# Mutating a nanobody against Sm D2

The starting design was a 124-residue nanobody directed at small nuclear ribonucleoprotein Sm D2 from Digenea.

Target sequence: MNKCLVLINCRNNKKLLARVKAFDRHCNMVLENVKEMWTEVPRPGKGKKKSKPVNKDRFISKLFLRGDSVILVLRNPLATAAAPPRP

Starting nanobody: QVQLVESGGGLVQPGGSLRLSCAASGFTFSSYDMGWFRQDPGKEREFVAALNSDGSLAAYADSVKGRFTISRDNAKNTLYLQMNNPKPEDTAVYYCARFRDLYSIDDSSEYDYWGQGTQVTVSS

Backbone model:
Amino acid sequence: MNKCLVLINCRNNKKLLARVKAFDRHCNMVLENVKEMWTEVPRPGKGKKKSKPVNKDRFISKLFLRGDSVILVLRNPLATAAAPPRP
Amino acid sequence: QVQLVESGGGLVQPGGSLRLSCAASGFTFSSYDMGWFRQDPGKEREFVAALNSDGSLAAYADSVKGRFTISRDNAKNTLYLQMNNPKPEDTAVYYCARFRDLYSIDDSSEYDYWGQGTQVTVSS
Repeated sequence: MNKCLVLINCRNNKKLLARVKAFDRHCNMVLENVKEMWTEVPRPGKGKKKSKPVNKDRFISKLFLRGDSVILVLRNPLATAAAPPRP
Repeated sequence: QVQLVESGGGLVQPGGSLRLSCAASGFTFSSYDMGWFRQDPGKEREFVAALNSDGSLAAYADSVKGRFTISRDNAKNTLYLQMNNPKPEDTAVYYCARFRDLYSIDDSSEYDYWGQGTQVTVSS
């Protein structure tokens, strides 16, 4: 019943779309069904053409997130967007 | 070196209770998230519960939620699993494990040190 869809911006430039199962007063969290999203810029090798940034994601089923890694928590991200959110 | 030693297993009746202990040594116990897993012979290890380093947050497998409680005493370097209202399907070898500080707390491959296990048998 306390499942809440959130979008979390983390200090390591990753975003987490997840359900919050629990949290404490220090914003440490138990997250479930986590979609972790980030962007990579591949470094070219010798003689290789430069690559454009690539969006990456992965699924994490259960995660402890430390509160000191969190920049911002957006509750109900689909309901708060005036325009489609970035991926 | 890093050692995890489980104890407290044994035979328990349905409706009873049992508390497992895991004594940790060779590392700074209070800095690590920890977990309990269990395994039947010939099967994969199954996640039971995990607890963060200061004991403030726990996660449980659906099959044990509401019946088992994970806890820790960082002053005694000990992790616990309180097993209330055990069922025959809880019969297994129970393992204490140290989380490798990665991501997925219910994935056994994310844990780097394991105890020898303690047998729990729930008679019917």

All structures and binding changes described here were predicted by computation, not observed. Residues are numbered sequentially along each chain, not by an antibody scheme, and belong to the nanobody unless marked as the target's.

The nanobody sat against a surface made mostly of strands. D33 of CDR1 and A50, N52 and A59 of CDR2 gathered around target F64. Also in CDR2, L57 lay against target A22, F23, N28, M29 and V30, and S56 hydrogen-bonded to target D24. CDR3 ran along the target from R58 to F64, with I105 pairing backbone to backbone with target K62, a residue also touched by framework F47. Like charges lay close together at D54 and target D24, and at K65 and target K21.

Each mutant was built on, and compared with, the best design so far, called the incumbent.

## L57->F, Y103->R and D106->E

L57 covered the target patch around M29 and V30. In CDR3, Y103 hydrogen-bonded to target K14 and rested on target E36, R58 and I60, while D106 hydrogen-bonded to target S61 and leaned on target K62.

In comparison to the incumbent, this mutant showed a large loss of predicted affinity. It had no reliable placement on the target, so no contacts could be read. An arginine near target K14 and R58 may have been repelled, but the other mutations could also have been responsible.

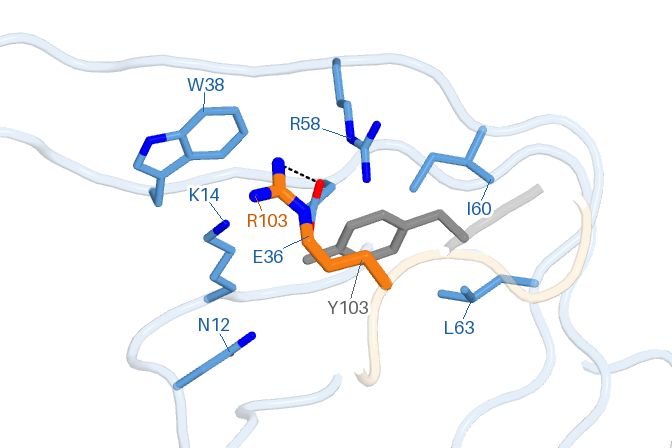
Y103->R near target K14, E36, R58 and I60, with the old side chain in gray, the new one in orange and target residues in blue. Throughout, dashed lines are the polar contacts of just the one model drawn; the description keeps to bonds found in a majority of the models.

## S56->V and I105->P

S56 supplied the hydrogen bond to target D24. I105 paired with the backbone of target K62 and lay against target K62 and F64.

On evaluation, this binder was predicted to bind far more weakly than the incumbent, and its position was uncertain. Valine lacks serine's hydroxyl and proline lacks a backbone NH, so both hydrogen bonds were plausibly at risk.

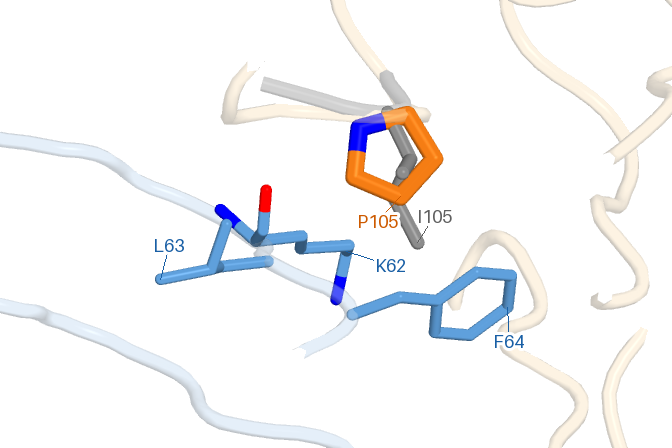
I105->P beside target K62, L63 and F64, with the mutant laid onto the incumbent's pose.

## A50->Q and D106->S

A50 sat against the ring of target F64, and D106 engaged target S61 and K62.

In the computational screen, these mutations were predicted to weaken binding greatly. No dependable complex emerged. Glutamine may have been too large for the space beside the ring, and serine too short to replace the aspartate.

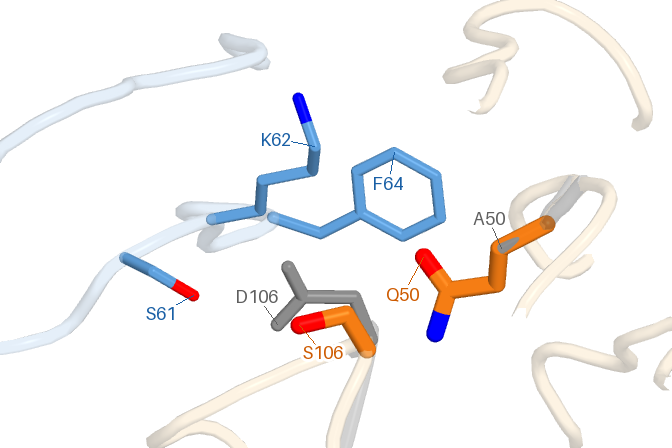
D106->S and A50->Q with target S61, K62 and F64, overlaid on the incumbent's pose.

## S53->Y and L102->G

Neither S53 in CDR2 nor L102 in CDR3 had a consistent contact with the target.

This mutant was a keeper, predicted to bind far better, and it became the incumbent. Y53 hydrogen-bonded to target N28 and lay against target R66, while G102 only grazed target F64. Y103 gained a hydrogen bond to target E36 and a backbone pairing with target F64, and L57 reached target D24. The tyrosine probably bridged a gap that serine could not, and glycine may have let CDR3 settle closer, although their shares could not be separated.

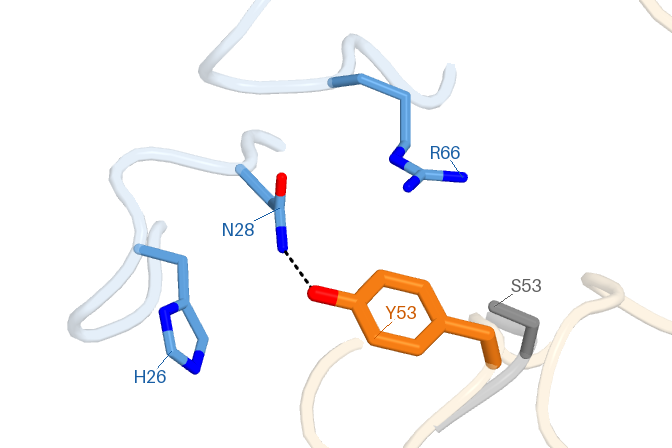
S53->Y with target H26, N28 and R66.

## I105->P and D106->E

I105 now lay across target K62, L63 and F64 while keeping its backbone pairing. D106 still bonded to target S61.

Relative to the incumbent, the double mutant showed a large drop in modelled affinity. P105 touched the same residues but lost the backbone hydrogen bond, as expected for proline. E106 stayed against target K62 without bonding to target S61. D33 and N52 also left target F64, and F47 left target K62, suggesting that this stretch of CDR3 helped seat the rest of the nanobody.

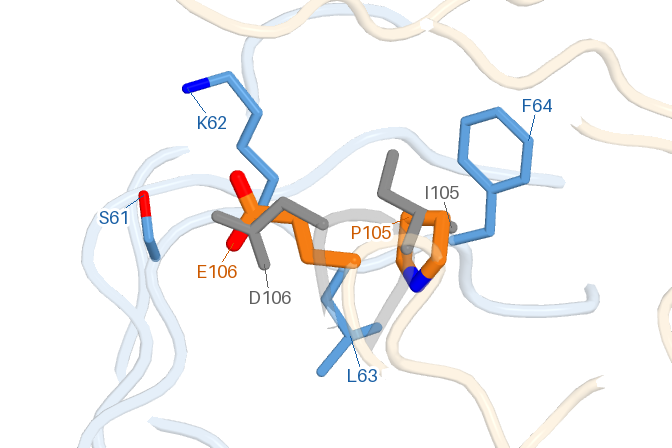
I105->P and D106->E along target S61, K62, L63 and F64.

## S31->Q, A50->V and I105->T

S31 in CDR1 only brushed target R66, whereas A50 and I105 both bore on target F64.

This binder was computed to bind much more weakly than the incumbent and found no convincing position. Valine added bulk at one contact with the ring, and threonine put a hydroxyl into another. Either could have disturbed this nonpolar cluster.

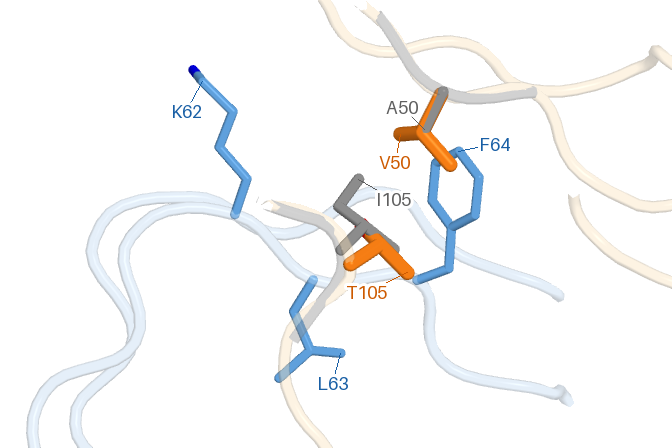
I105->T and A50->V around target K62, L63 and F64, overlaid on the incumbent's pose.

## D54->S and Y103->E

D54 in CDR2 lay near the like-charged target D24. Y103 contacted target E36, I60 and L63 and paired with the backbone of target F64.

The screen predicted that these mutations strengthened binding, and both were carried forward. S54 made no lasting contact, but the clash of charges there was gone. E103 gave up most of the tyrosine's contacts, stayed against target I60 and formed a salt bridge with target R58. Better charge matching at one or both sites probably outweighed the new proximity of E103 to the acidic target E36.

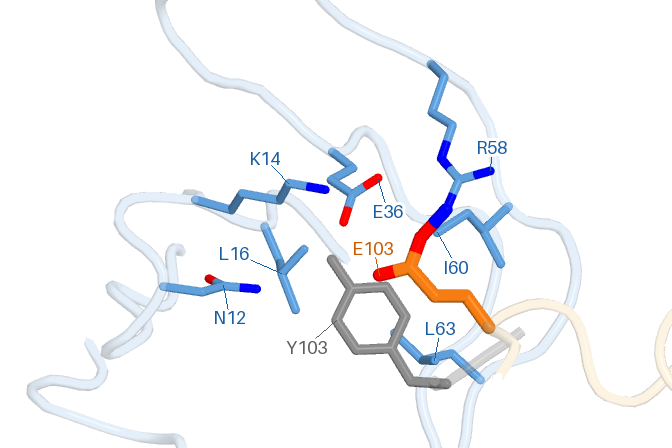
Y103->E among target K14, E36, R58, I60 and L63.

## D33->L and L57->K

D33 rested on target F64 and by now formed a salt bridge with target R66. L57 still covered the patch around target V30.

This mutant was dropped, being predicted to bind far worse. Its placement was unreliable, but the chemistry suggested possible costs at both sites: leucine could not keep the salt bridge, and lysine brought a charge to a largely nonpolar patch.

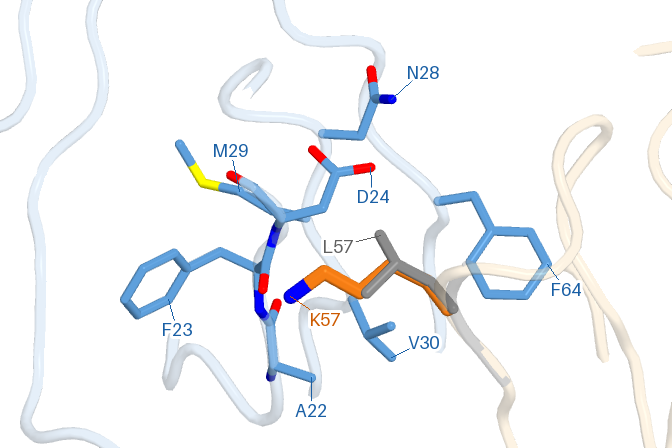
L57->K near target A22, F23, N28, M29 and V30, overlaid on the incumbent's pose.

## E103->Y, S104->P and I105->V

In CDR3, E103 held the salt bridge with target R58, S104 skimmed target I60 and K62, and I105 spanned target K62 to F64.

Compared with the incumbent, the triple mutant lost predicted affinity. Y103 hydrogen-bonded to target N12 and E36, regained the backbone pairing with target F64 and touched target L16, L63 and L65. P104 met target I60, and V105 kept its backbone bond but no longer reached target L63. The added contacts apparently did not make up for the lost salt bridge, the shorter valine or the constraint of proline.

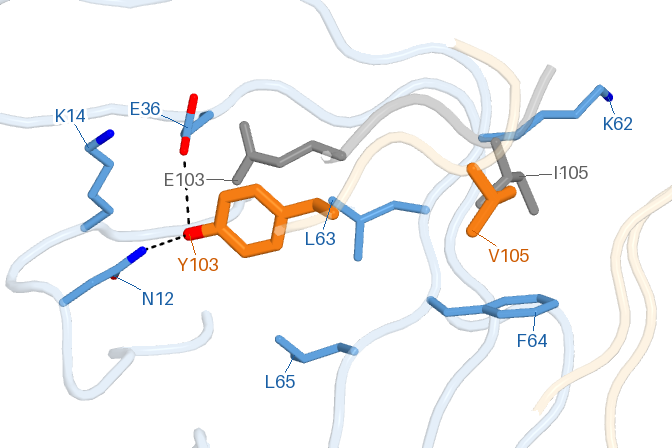
E103->Y and I105->V with target N12, E36, K62, L63, F64 and L65.

## L57->I and A58->L

L57 lay on its patch from target A22 to V30, and its CDR2 neighbor A58 lightly touched target V30 and F64.

This binder was predicted to bind far more weakly than the incumbent, with no trustworthy pose. Both mutations were nonpolar, so shape was the likelier problem. Isoleucine branches closer to the backbone than leucine, and L58 may have been crowded.

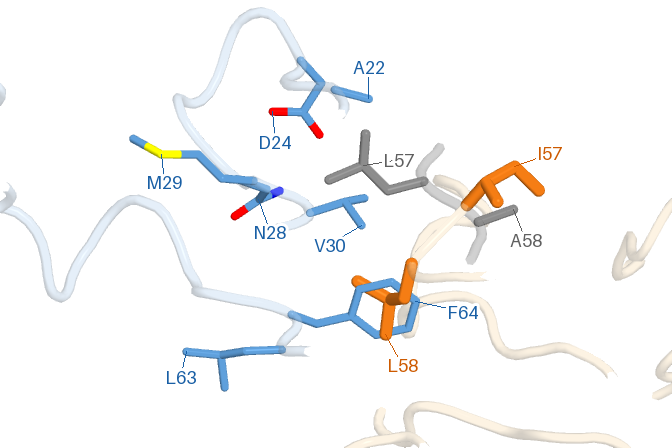
L57->I and A58->L near target A22, M29, V30 and F64, overlaid on the incumbent's pose.

## Y53->T, S104->D and I105->F

Y53 linked target N28 and R66. S104 made only glancing contacts, and I105 lay along target K62, L63 and F64.

In the screen, this combination was predicted to weaken binding sharply. D104 hydrogen-bonded to the backbone of target S61 and K62, and F105 extended to target V30. However, T53 lost hold of the target, the D33 salt bridge with target R66 broke, and F47 and A59 lost their contacts. Removing the tyrosine or inserting the bulky phenylalanine may have shifted the nanobody.

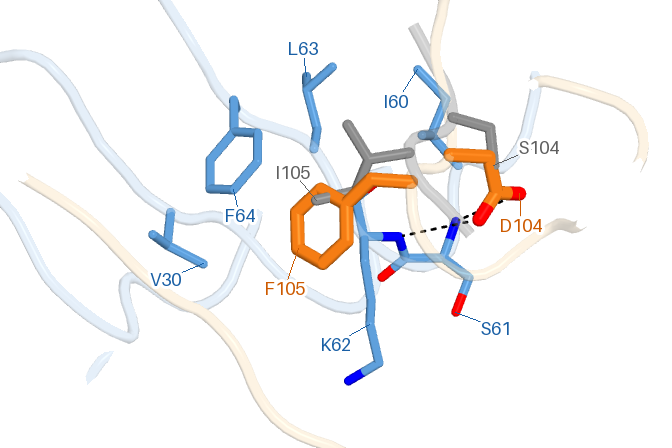
I105->F and S104->D with target V30, I60, S61, K62, L63 and F64.

## F99->L, S104->N and S108->A

All three positions were in CDR3. F99 and S108 had no stable target contact, and S104 just reached target I60 and K62.

The mutant was kept as the new incumbent, with better predicted binding. N104 lay against target I60 and hydrogen-bonded to target S61 and the backbone of target K62. L99 grazed target F64, and A108 stayed clear. Elsewhere, D101 formed a salt bridge with target R66, the G102 backbone bonded to target R58, and Y53 settled against target N28. F47 and A59 lost their contacts, and K65 was no longer near the like-charged target K62. The asparagine's amide offered the most direct explanation, though it was not tested alone.

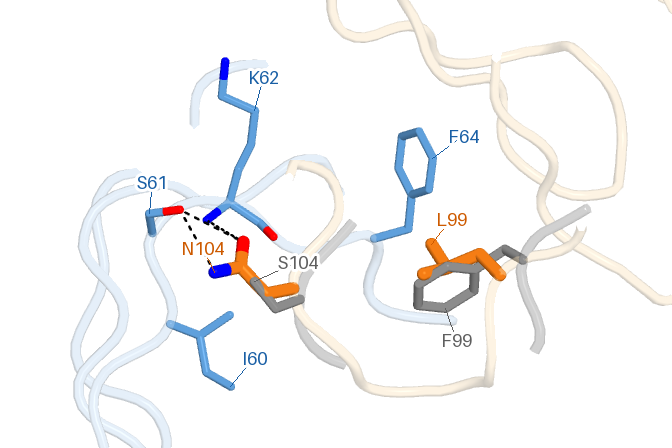
S104->N and F99->L with target I60, S61, K62 and F64.

## L51->Y and E103->L

L51 in CDR2 had marginal contact with target F64, and E103 was paired with target R58.

Against the incumbent, this mutant showed a loss of computed affinity. Y51 remained marginal, and L103 only brushed target R58, K62 and L63. A59 returned to target F64, but both the salt bridge and the G102 bond to target R58 disappeared. Releasing that arginine was the likely cost.

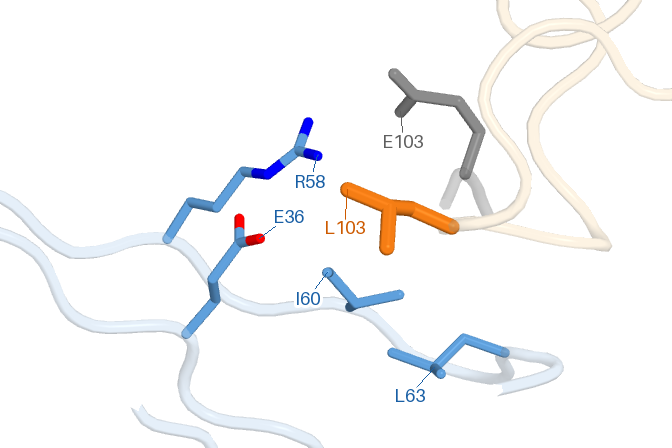
E103->L with target E36, R58, I60 and L63.

## N52->Q and Y53->T

N52 rested on target F64, and Y53 engaged target N28 and R66.

This binder was expected to bind far more weakly than the incumbent. Q52 kept its contact, but T53 scarcely reached target R66. The S31 backbone and D33 lost their bonds to that arginine, and S56 drew back from target D24, although F47 and A59 regained contacts. As in the earlier T53 mutant, the network around target R66 loosened, suggesting that threonine supported it poorly.

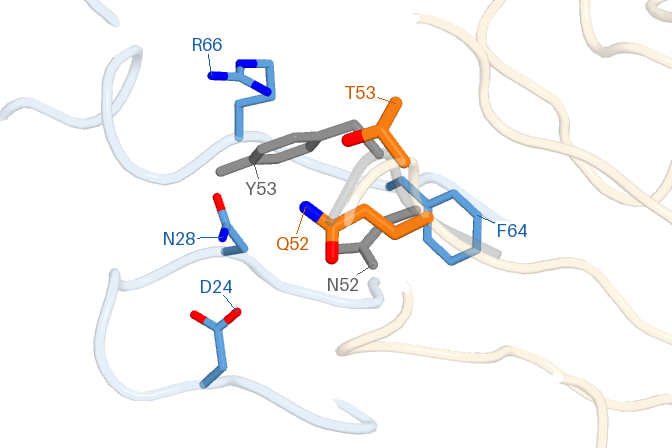
N52->Q and Y53->T with target D24, N28, F64 and R66.

## S31->D, N104->F and D106->F

S31 bonded through its backbone to target R66. N104 and D106 both hydrogen-bonded to target S61, and N104 also to the backbone of target K62.

The screen predicted a large weakening of binding. D31 preserved the backbone bond. F104 lay against target R58, I60 and L63, and F106 made only faint contact. The hydrogen bonds at both positions vanished, as did the D101 salt bridge and the G102 bond. Nonpolar rings seemed poor substitutes for polar groups around target S61.

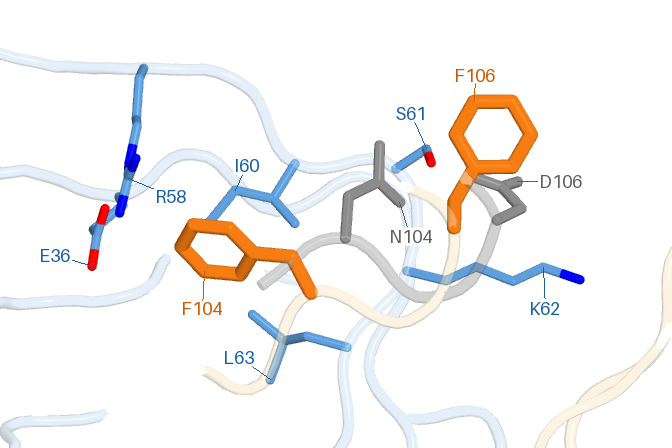
N104->F and D106->F with target R58, I60, S61, K62 and L63.

## Y53->G, A58->M and I105->L

Y53 bridged target N28 and R66, A58 skimmed target V30 and F64, and I105 ran along target K62 to F64.

This mutant was set aside, with worse predicted binding. M58 and L105 reproduced the old contacts, whereas G53 made no regular contact. S31, D33 and D101 all lost their bonds to target R66, which suggested that the side chain at position 53 helped hold the arginine in place.

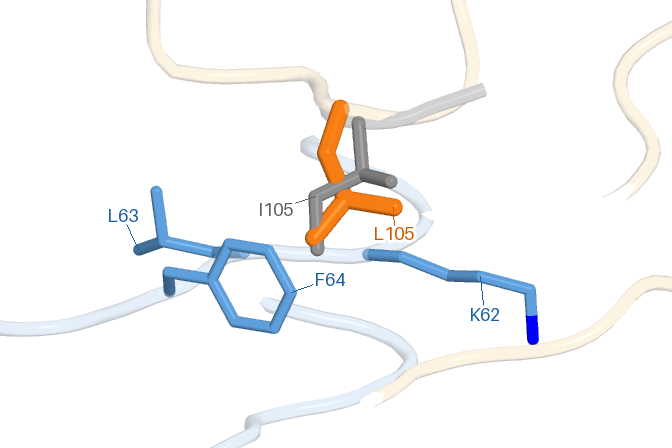
I105->L with target K62, L63 and F64.

## L57->F, E103->Y and N104->H

L57 occupied the patch around target V30, E103 paired with target R58, and N104 bonded to target S61 and K62.

In comparison to the incumbent, the mutant showed a large fall in predicted affinity. F57 covered the same patch plus target D24, from which S56 was detached. Y103 again contacted target E36, L63, F64 and L65, and H104 kept only target I60. A59 regained target F64, but the E103 and D101 salt bridges were gone. The rings appeared to trade specific polar bonds for less useful surface contact.

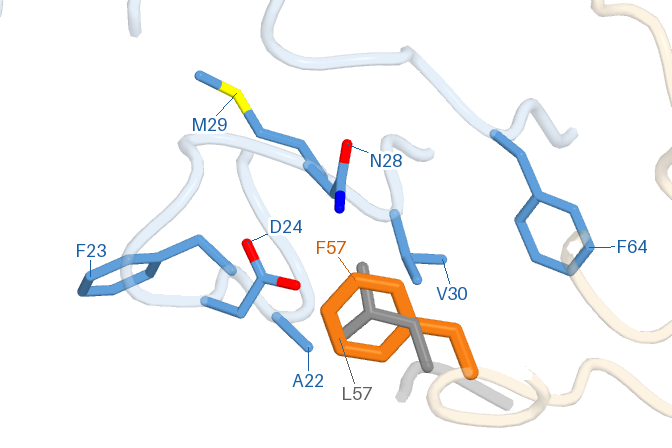
L57->F with target A22, F23, D24, N28, M29, V30 and F64.

## Y32->Q and Y53->N

Y32 in CDR1 lightly touched target R66, while Y53 lay against target N28 and R66 and hydrogen-bonded to the former.

This binder was predicted to bind about as strongly as the incumbent, which was retained. Q32 had no persistent contact. N53 gave up target N28 but rested on target R66 and hydrogen-bonded to it. An aromatic ring therefore seemed dispensable here if the replacement still engaged the arginine.

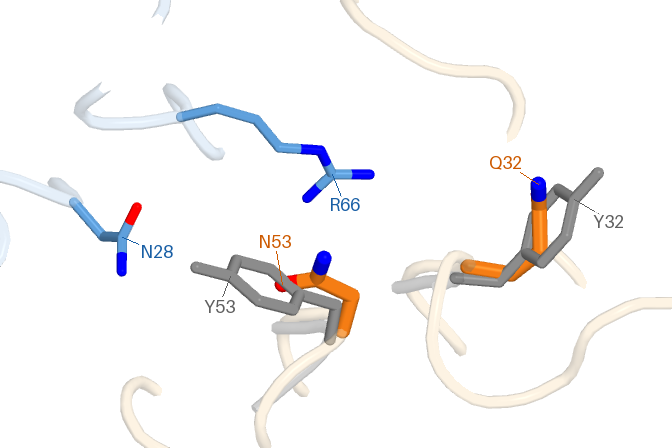
Y53->N and Y32->Q with target N28 and R66.

## The final design

The best design overall carried S53->Y, D54->S, F99->L, L102->G, Y103->E, S104->N and S108->A. It was predicted to bind far better than the starting nanobody, and its interface was modelled with confidence.

Final nanobody: QVQLVESGGGLVQPGGSLRLSCAASGFTFSSYDMGWFRQDPGKEREFVAALNYSGSLAAYADSVKGRFTISRDNAKNTLYLQMNNPKPEDTAVYYCARLRDGENIDDASEYDYWGQGTQVTVSS

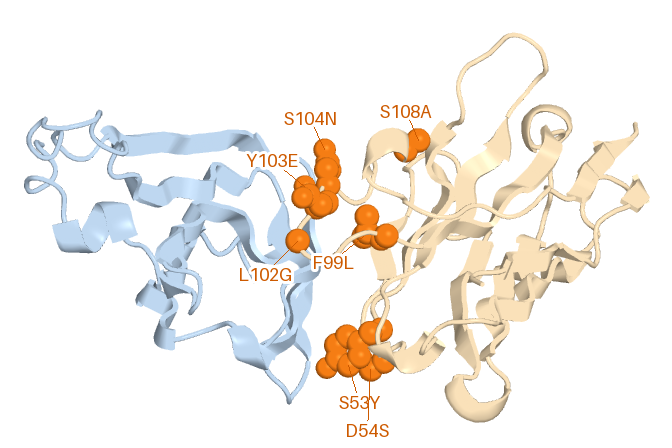
The whole final complex, with the target in pale blue, the nanobody in pale orange and side chains that differ from the start as orange spheres.

## What the predictions favor on this target

Every mutant combined several mutations, so the preferences at single positions are inferences. The predictions favored a closely fitted, mostly nonpolar center. Target F64 was enclosed by D33, a small A50, N52 and I105, with position 105 needing an aliphatic side chain and a backbone able to pair with target K62. Leucine at 57 suited the patch around target M29 and V30.

Around this center, the predictions favored matched polar partners. Target R66 took salt bridges from D33 and D101, a backbone bond from S31, and support from tyrosine or asparagine at 53. Target R58 was best served by glutamate at 103, next to a glycine at 102. The region of target S61 suited N104 and D106, and target D24 suited a hydroxyl at 56 with a neutral residue at 54.

The changes to avoid, as predicted, were proline at 105, added bulk at 50, replacement of L57, threonine or glycine at 53, and aromatic or nonpolar residues in place of the polar ones at 103, 104 and 106. Mutants that gained surface contact while giving up the bonds to target R58, S61 or R66 were consistently predicted to bind more weakly.